Designing a minibinder for an actinomycete thioesterase domain

The chemical problem here is to cover a stretch of beta strands where greasy side chains sit among small polar ones and long charged ones. A binder has to bury the first kind without leaving the others short of partners. The target is a thioesterase domain-containing protein from Actinomycetes, and the binder has 93 residues, with three helices and a strand.

Target sequence: MTDTDHNFLTTIGAPLPQADDGHATLTMDADDRHLNDAGTVHGGLLATLVDTTMGAAILSVVDDETPATSQLTVTYLRPGKPGPLTVTATVRKRGDRLTICEAEVKQDGKSLVHALATFALKEN

Starting binder: QTSRELLKKMVRLNLLLAGISEEDAESAAEITAEAMEEFEAKLEAEGDEEALANLRQSFSPETLEANIEPLEEAKKNGEKYSAVVVVVPFVPN

In silico complex, binder last:
Amino acid sequence: MTDTDHNFLTTIGAPLPQADDGHATLTMDADDRHLNDAGTVHGGLLATLVDTTMGAAILSVVDDETPATSQLTVTYLRPGKPGPLTVTATVRKRGDRLTICEAEVKQDGKSLVHALATFALKEN
Amino acid sequence: QTSRELLKKMVRLNLLLAGISEEDAESAAEITAEAMEEFEAKLEAEGDEEALANLRQSFSPETLEANIEPLEEAKKNGEKYSAVVVVVPFVPN
Repeated sequence: MTDTDHNFLTTIGAPLPQADDGHATLTMDADDRHLNDAGTVHGGLLATLVDTTMGAAILSVVDDETPATSQLTVTYLRPGKPGPLTVTATVRKRGDRLTICEAEVKQDGKSLVHALATFALKEN
Repeated sequence: QTSRELLKKMVRLNLLLAGISEEDAESAAEITAEAMEEFEAKLEAEGDEEALANLRQSFSPETLEANIEPLEEAKKNGEKYSAVVVVVPFVPN
């Protein structure tokens, strides 16, 4: 019996990030399901997208290790609206036990969210 | 008391509370501050005054000090965190 049909990303309509060499991207179309009561894109959705995309970037450069977020700073710069979102993430520094990652969500060529995080690496 | 030093202090305290060594926490805090300065410079170069103002408000000394205070109290009390600490400033309208 598989559990893949109830993946959180699938539930919110987000594809898996595409990741290579410490860089990851994710695009998705925000629609009415993703809005807060004020009619802008939920901040929690945006935080989820940056965390997920950063994790994918890290997984593209580690072997047999699982990243766990130790510190995450998400800065909301501009409200999001329905339509395409582009998320990018980049590994900035890979240390023995910690990896620092940076991410951004853009819409219409402008930054909605900036994120910086420190991940602890756990051996599997 | 600069925003840079306060940001580093906040990140360092978060990581110490998560069980990260002092040496690693200091290194991560320095890299985080450098990345934030680079992002600020990018917004300046793009002329995105709205995003720049919001970034600067989110990392004002007042905002950072308010986030640091509970971390210092937690450290004083010997608390440990096992979860992500997220600092999420409110987006204006």

All structures and outcomes here are computed predictions, not measurements. Each mutant is compared with the baseline, the best design up to that point. Mutations are always in the binder, and target residues are marked as such.

Carrying leucine in place of Phe90, the binder is predicted to attach about as firmly as before. Neither side chain at this loop position holds a steady contact, and a new backbone hydrogen bond from binder Asn93 to target Asn36 brings no evident benefit. The baseline stays.

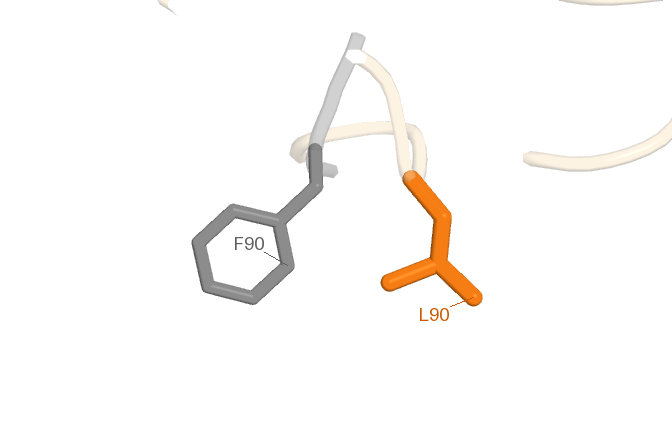
Leucine in place of Phe90, with no target residue near enough to draw; close-ups show old side chains in gray, new ones in orange and target residues in blue. Only one of the repeated predictions is pictured each time, with dashes for its possible hydrogen bonds; some don't hold up in repeat predictions, and the text doesn't count them.

Threonine in place of Ile20, methionine in place of Leu43, valine in place of Ala51 and phenylalanine in place of Leu55 make for a far worse predicted binder. Loop residue 20 largely lets go of target Leu98, while residue 43 in helix 2 still only grazes target Ser111. In helix 3, Val51 adds contact with target Arg78, but Phe55 loses target Thr75. Poorer packing may be responsible, though no single mutation can be blamed.

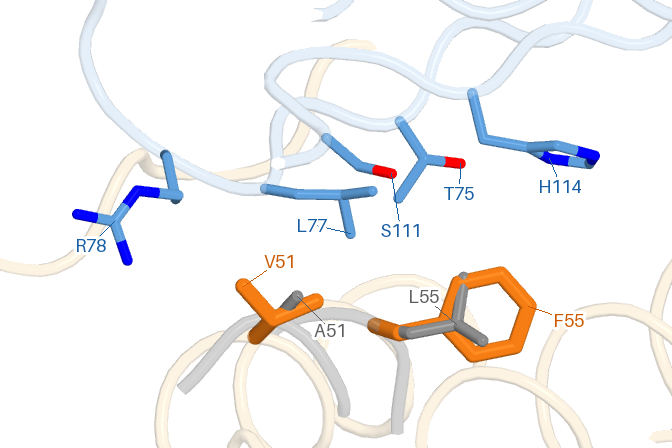
Phenylalanine in place of Leu55 and valine in place of Ala51, with target Thr75, Leu77 and Arg78.

In the modelled complex, a mutant with aspartate in place of Ile31, leucine in place of Met36, valine in place of Ala51 and tyrosine in place of Val85 binds far less favorably. In helix 2, Asp31 forms a salt bridge with target Lys93 but gives up target Ile100, and Leu36 retreats from target His114 and Leu116. Val51 keeps target Leu77, and Tyr85 in the strand settles against target Leu72. The gains apparently cannot pay for the hydrophobic contact lost along helix 2.

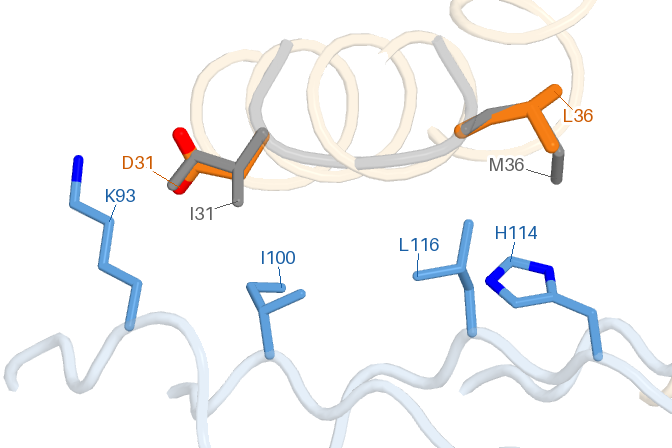
Aspartate in place of Ile31 and leucine in place of Met36, with target Lys93, Ile100, His114 and Leu116.

Isoleucine in place of Phe39 brings a large loss in predicted affinity. From helix 2, the phenyl ring spans target Leu77, Glu104 and His114, whereas isoleucine reaches only the histidine. A shorter, branched side chain seems unable to fill this space.

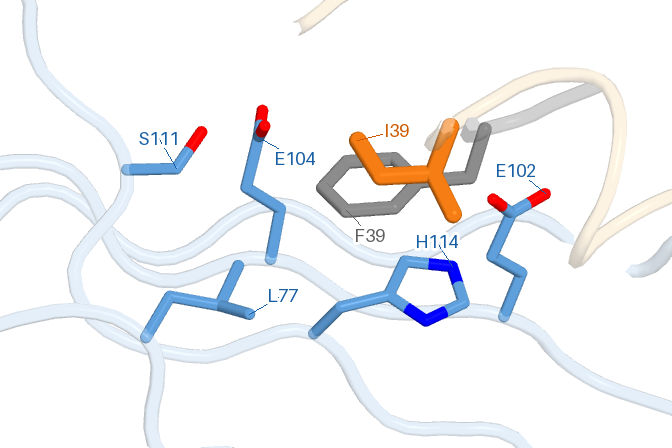
Isoleucine in place of Phe39, with target Leu77, Glu104 and His114.

The model estimates that tryptophan in place of Phe39 greatly diminishes binding. No reliable bound arrangement emerges, so there are no new contacts to inspect. With both a smaller and a larger hydrophobe faring badly, the site probably depends on phenylalanine's particular shape.

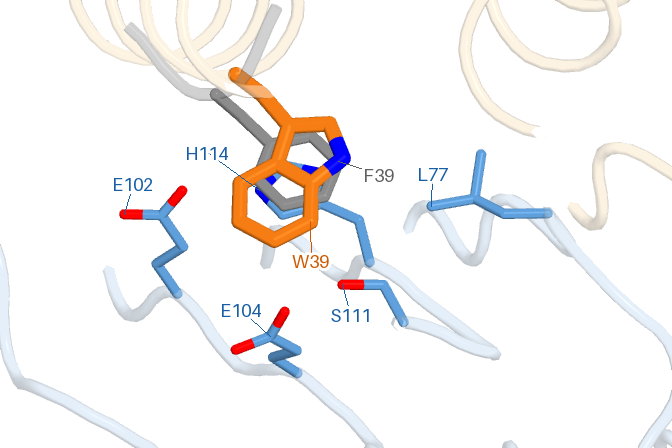
Tryptophan in place of Phe39, with target Leu77, Glu104 and His114.

With aspartate in place of Ala35, asparagine in place of Phe39, threonine in place of Glu50 and isoleucine in place of Val91, the binder is expected to attach far less firmly. Its placement is too uncertain to read contacts. Losing the ring is a likely contributor, as is putting a charge where Ala35 lies against target Arg92 and Leu116. Glu50 had paired with target Arg78, while loop residue Val91 had no steady partner.

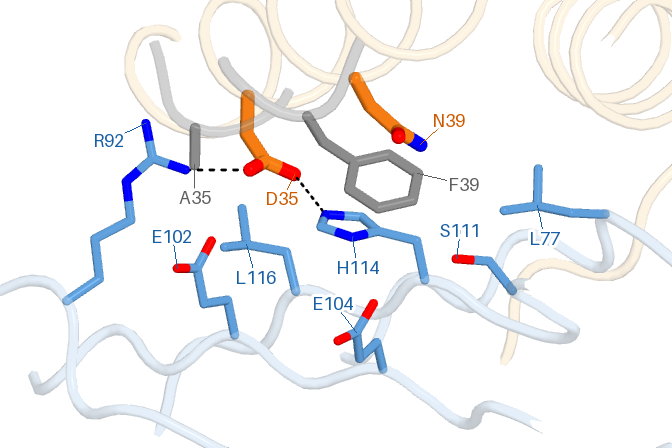
Aspartate in place of Ala35 and asparagine in place of Phe39, with target Leu77, Arg92, His114 and Leu116.

Asparagine in place of Lys42 makes for an essentially unchanged binder in the prediction. This helix 2 position loses its salt bridge with target Glu104, but also its proximity to the like charge of target Lys106. The two effects may cancel.

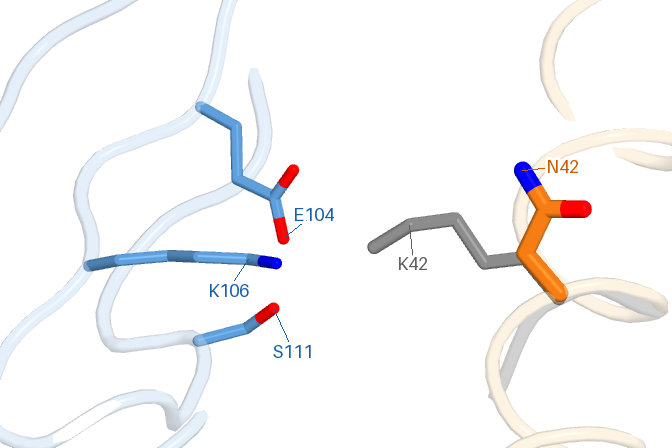
Asparagine in place of Lys42, with target Glu104 and Lys106.

The mutant with threonine in place of Glu50 is computed to bind about as favorably as the baseline. At this helix 3 position, threonine still rests on target Arg78 but cannot form the salt bridge. That pairing seems dispensable, perhaps because water competes for it.

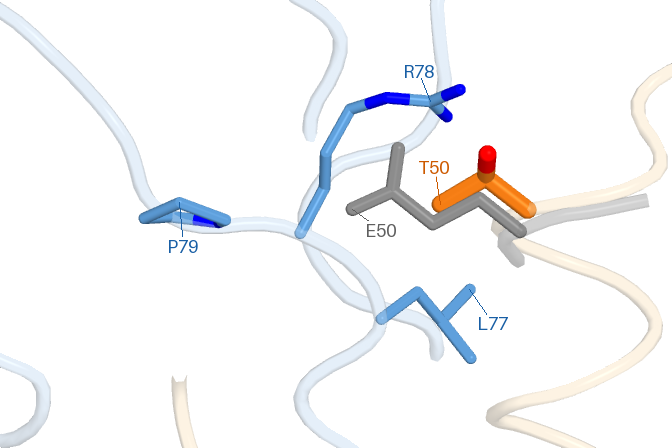
Threonine in place of Glu50, with target Leu77, Arg78 and Pro79.

Tyrosine in place of Asp48, phenylalanine in place of Glu50, tyrosine in place of Pro89 and leucine in place of Val91 give a large drop in predicted affinity. The model finds no dependable docking. Both acids that paired with target Arg78 are gone, and the terminal loop, where Pro89 brushed target Tyr76, is bulkier. Either could matter.

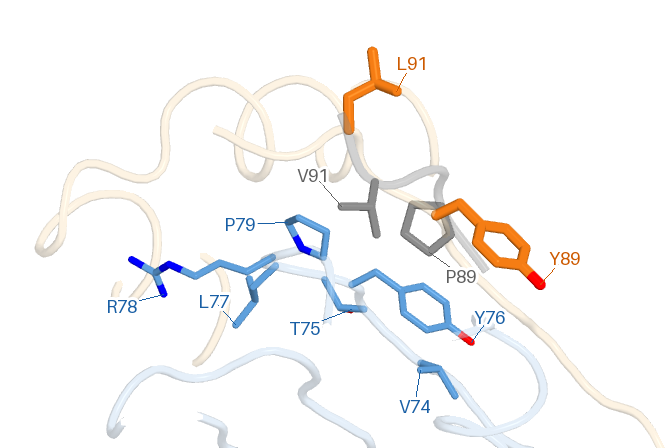
Tyrosine in place of Pro89 and leucine in place of Val91, with target Tyr76, Leu77 and Arg78.

By the model's estimate, proline in place of Leu43, serine in place of Leu55, phenylalanine in place of Val88 and methionine in place of Pro92 sharply weaken binding. Again the complex is too uncertain to interpret. Proline may disrupt helix 2, and serine removes the bulk that covered target Thr75 and Leu77. Val88 in the strand and Pro92 beyond it had little or no contact to lose. The starting design remains the baseline.

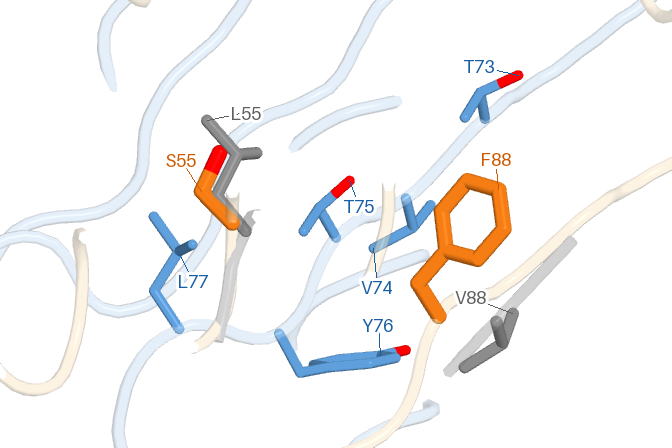
Phenylalanine in place of Val88 and serine in place of Leu55, with target Val74, Thr75, Tyr76 and Leu77.

Carrying glutamine in place of Asn14, arginine in place of Lys42, glutamate in place of Asp48 and glutamate in place of Val86, the binder is predicted to attach more firmly. Gln14 in helix 1 adds a hydrogen bond to target Gln71, and Arg42 keeps the bridge to target Glu104. Loop residue 48 trades target Arg78 for packing on target Lys110 and hydrogen bonds to target Ser111. Residue 86, formerly in faint contact, now lies on target Thr73 and makes backbone hydrogen bonds with target Leu72 and Val74. This strand pairing plausibly helps, but it uses main-chain atoms, and glutamate's own contribution is not isolated. All four mutations enter the baseline.

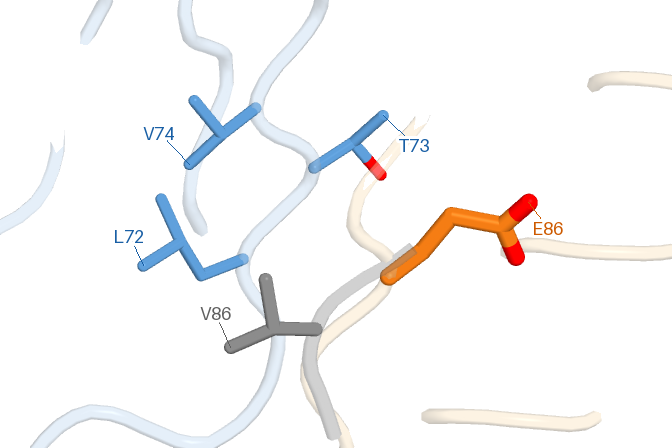
Glutamate in place of Val86, with target Leu72, Thr73 and Val74.

Alanine in place of Leu55 makes for a worse predicted binder. Leucine packs against target Leu77, which a lone methyl group hardly reaches, so the likely cost is lost hydrophobic burial. Leu55 stays.

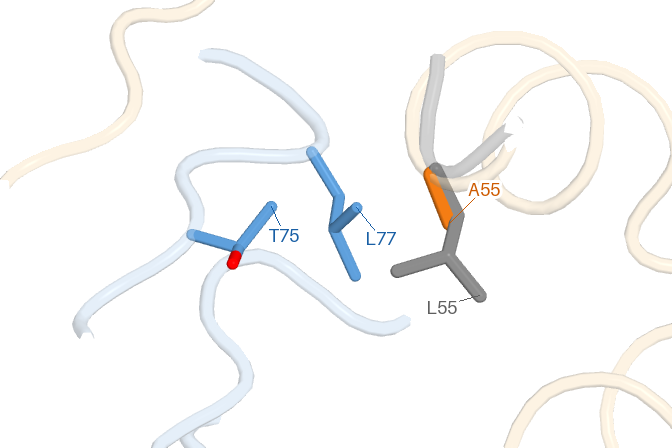
Alanine in place of Leu55, with target Thr75 and Leu77.

As modelled, the mutant with isoleucine in place of Asn93 binds less favorably than the baseline. Neither version of this terminal residue touches the target consistently, so the contacts do not explain the loss. Asn93 stays.

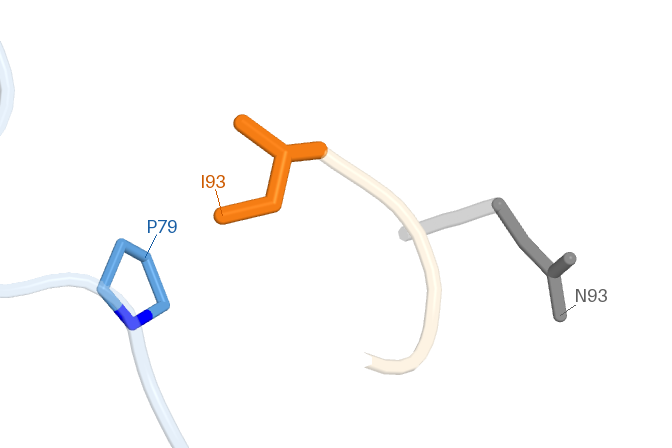
Isoleucine in place of Asn93 near target Pro79, with the old binder laid onto the new pose.

Serine in place of Ala18, glutamine in place of Met36, histidine in place of Phe59 and leucine in place of Val88 yield a gain in predicted affinity. Ser18 in helix 1 hydrogen bonds to the backbone of target Ser70. His59 in helix 3 gives up target Thr73 but hydrogen bonds to target Thr75. Leu88 reaches target Thr73 while keeping the backbone bonds that Val88 now has with target Val74 and Tyr76. Gln36 loosens contact with target His114 and Leu116. Matching polar groups to polar partners may outweigh that loss, though the credit cannot be divided. All four are carried forward.

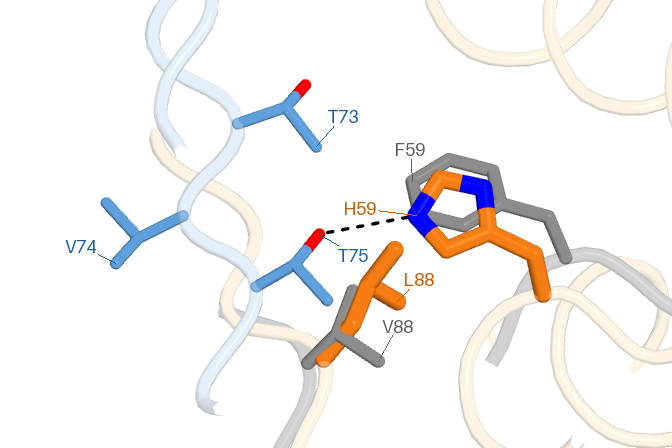
Leucine in place of Val88 and histidine in place of Phe59, with target Thr73, Val74 and Thr75.

The model estimates that tryptophan in place of Asp24, tryptophan in place of Ile31, asparagine in place of His59 and methionine in place of Leu88 greatly diminish binding. Residue 24 in helix 2 exchanges a salt bridge with target Arg97 for packing on target Asp96 and Leu98, while Trp31 keeps isoleucine's partners. Asn59 loses target Thr75, and Met88 touches target Tyr76 without the former backbone bonds. Weakened strand pairing is one plausible cause. The baseline stays.

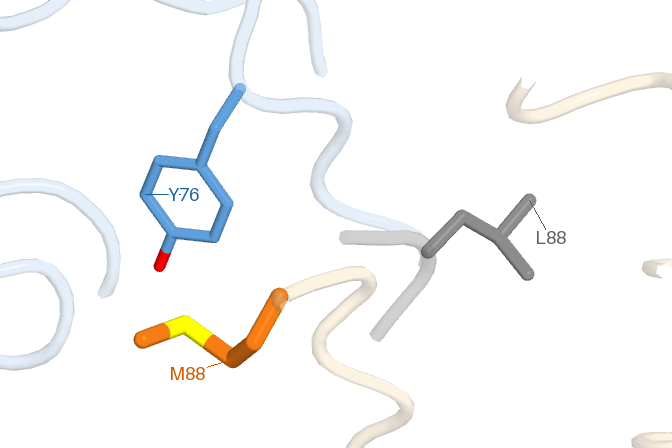
Methionine in place of Leu88 beside target Tyr76, with the old binder laid onto the new pose.

With leucine in place of Ala35, the binder is expected to attach more firmly. The partners remain target Arg92 and Leu116, so the larger side chain probably fills the space between them better. The gain comes despite the loss of binder Ser18's hydrogen bond, binder Ala28's contact with target Ile100 and binder Glu38's salt bridge with target Arg92. Leu35 is kept.

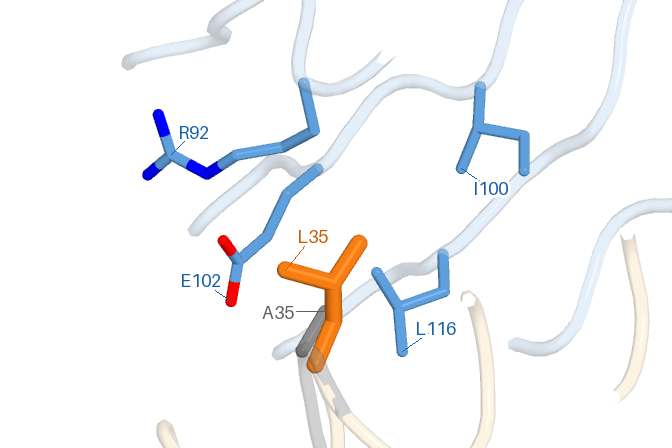
Leucine in place of Ala35, with target Arg92, Ile100, Glu102 and Leu116.

That mutant is the best design overall, with a confidently modelled interface and far better predicted binding than the start.

Final binder: QTSRELLKKMVRLQLLLSGISEEDAESAAEITAELQEEFEARLEAEGEEEALANLRQSHSPETLEANIEPLEEAKKNGEKYSAVVEVLPFVPN

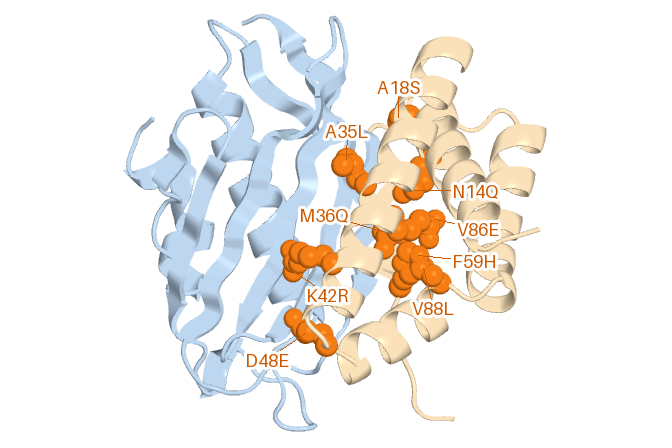
The final complex, with the target pale blue, the binder pale orange and side chains that differ from the start as orange spheres.

The predictions favor a binder that pairs its strand, through residues 84, 86 and 88, with the target backbone from Ser70 to Tyr76, and lays hydrophobic side chains on the neighboring surface. The clearest preferences are phenylalanine at 39 against target Leu77, Glu104 and His114, leucine at 35 against target Arg92 and Leu116, and leucine at 55 against target Leu77. Support for Ile31 on target Ile100, and for hydrogen bonding from Gln14, Glu48 and His59, comes only from combined mutations. The salt bridges at binder positions 42 and 50 each look dispensable in the starting design. The modelled results argue against resizing Phe39, trimming Leu55 or putting isoleucine at the binder's tip and, more tentatively, against adding charge to the hydrophobic face of helix 2 or disturbing the strand pairing.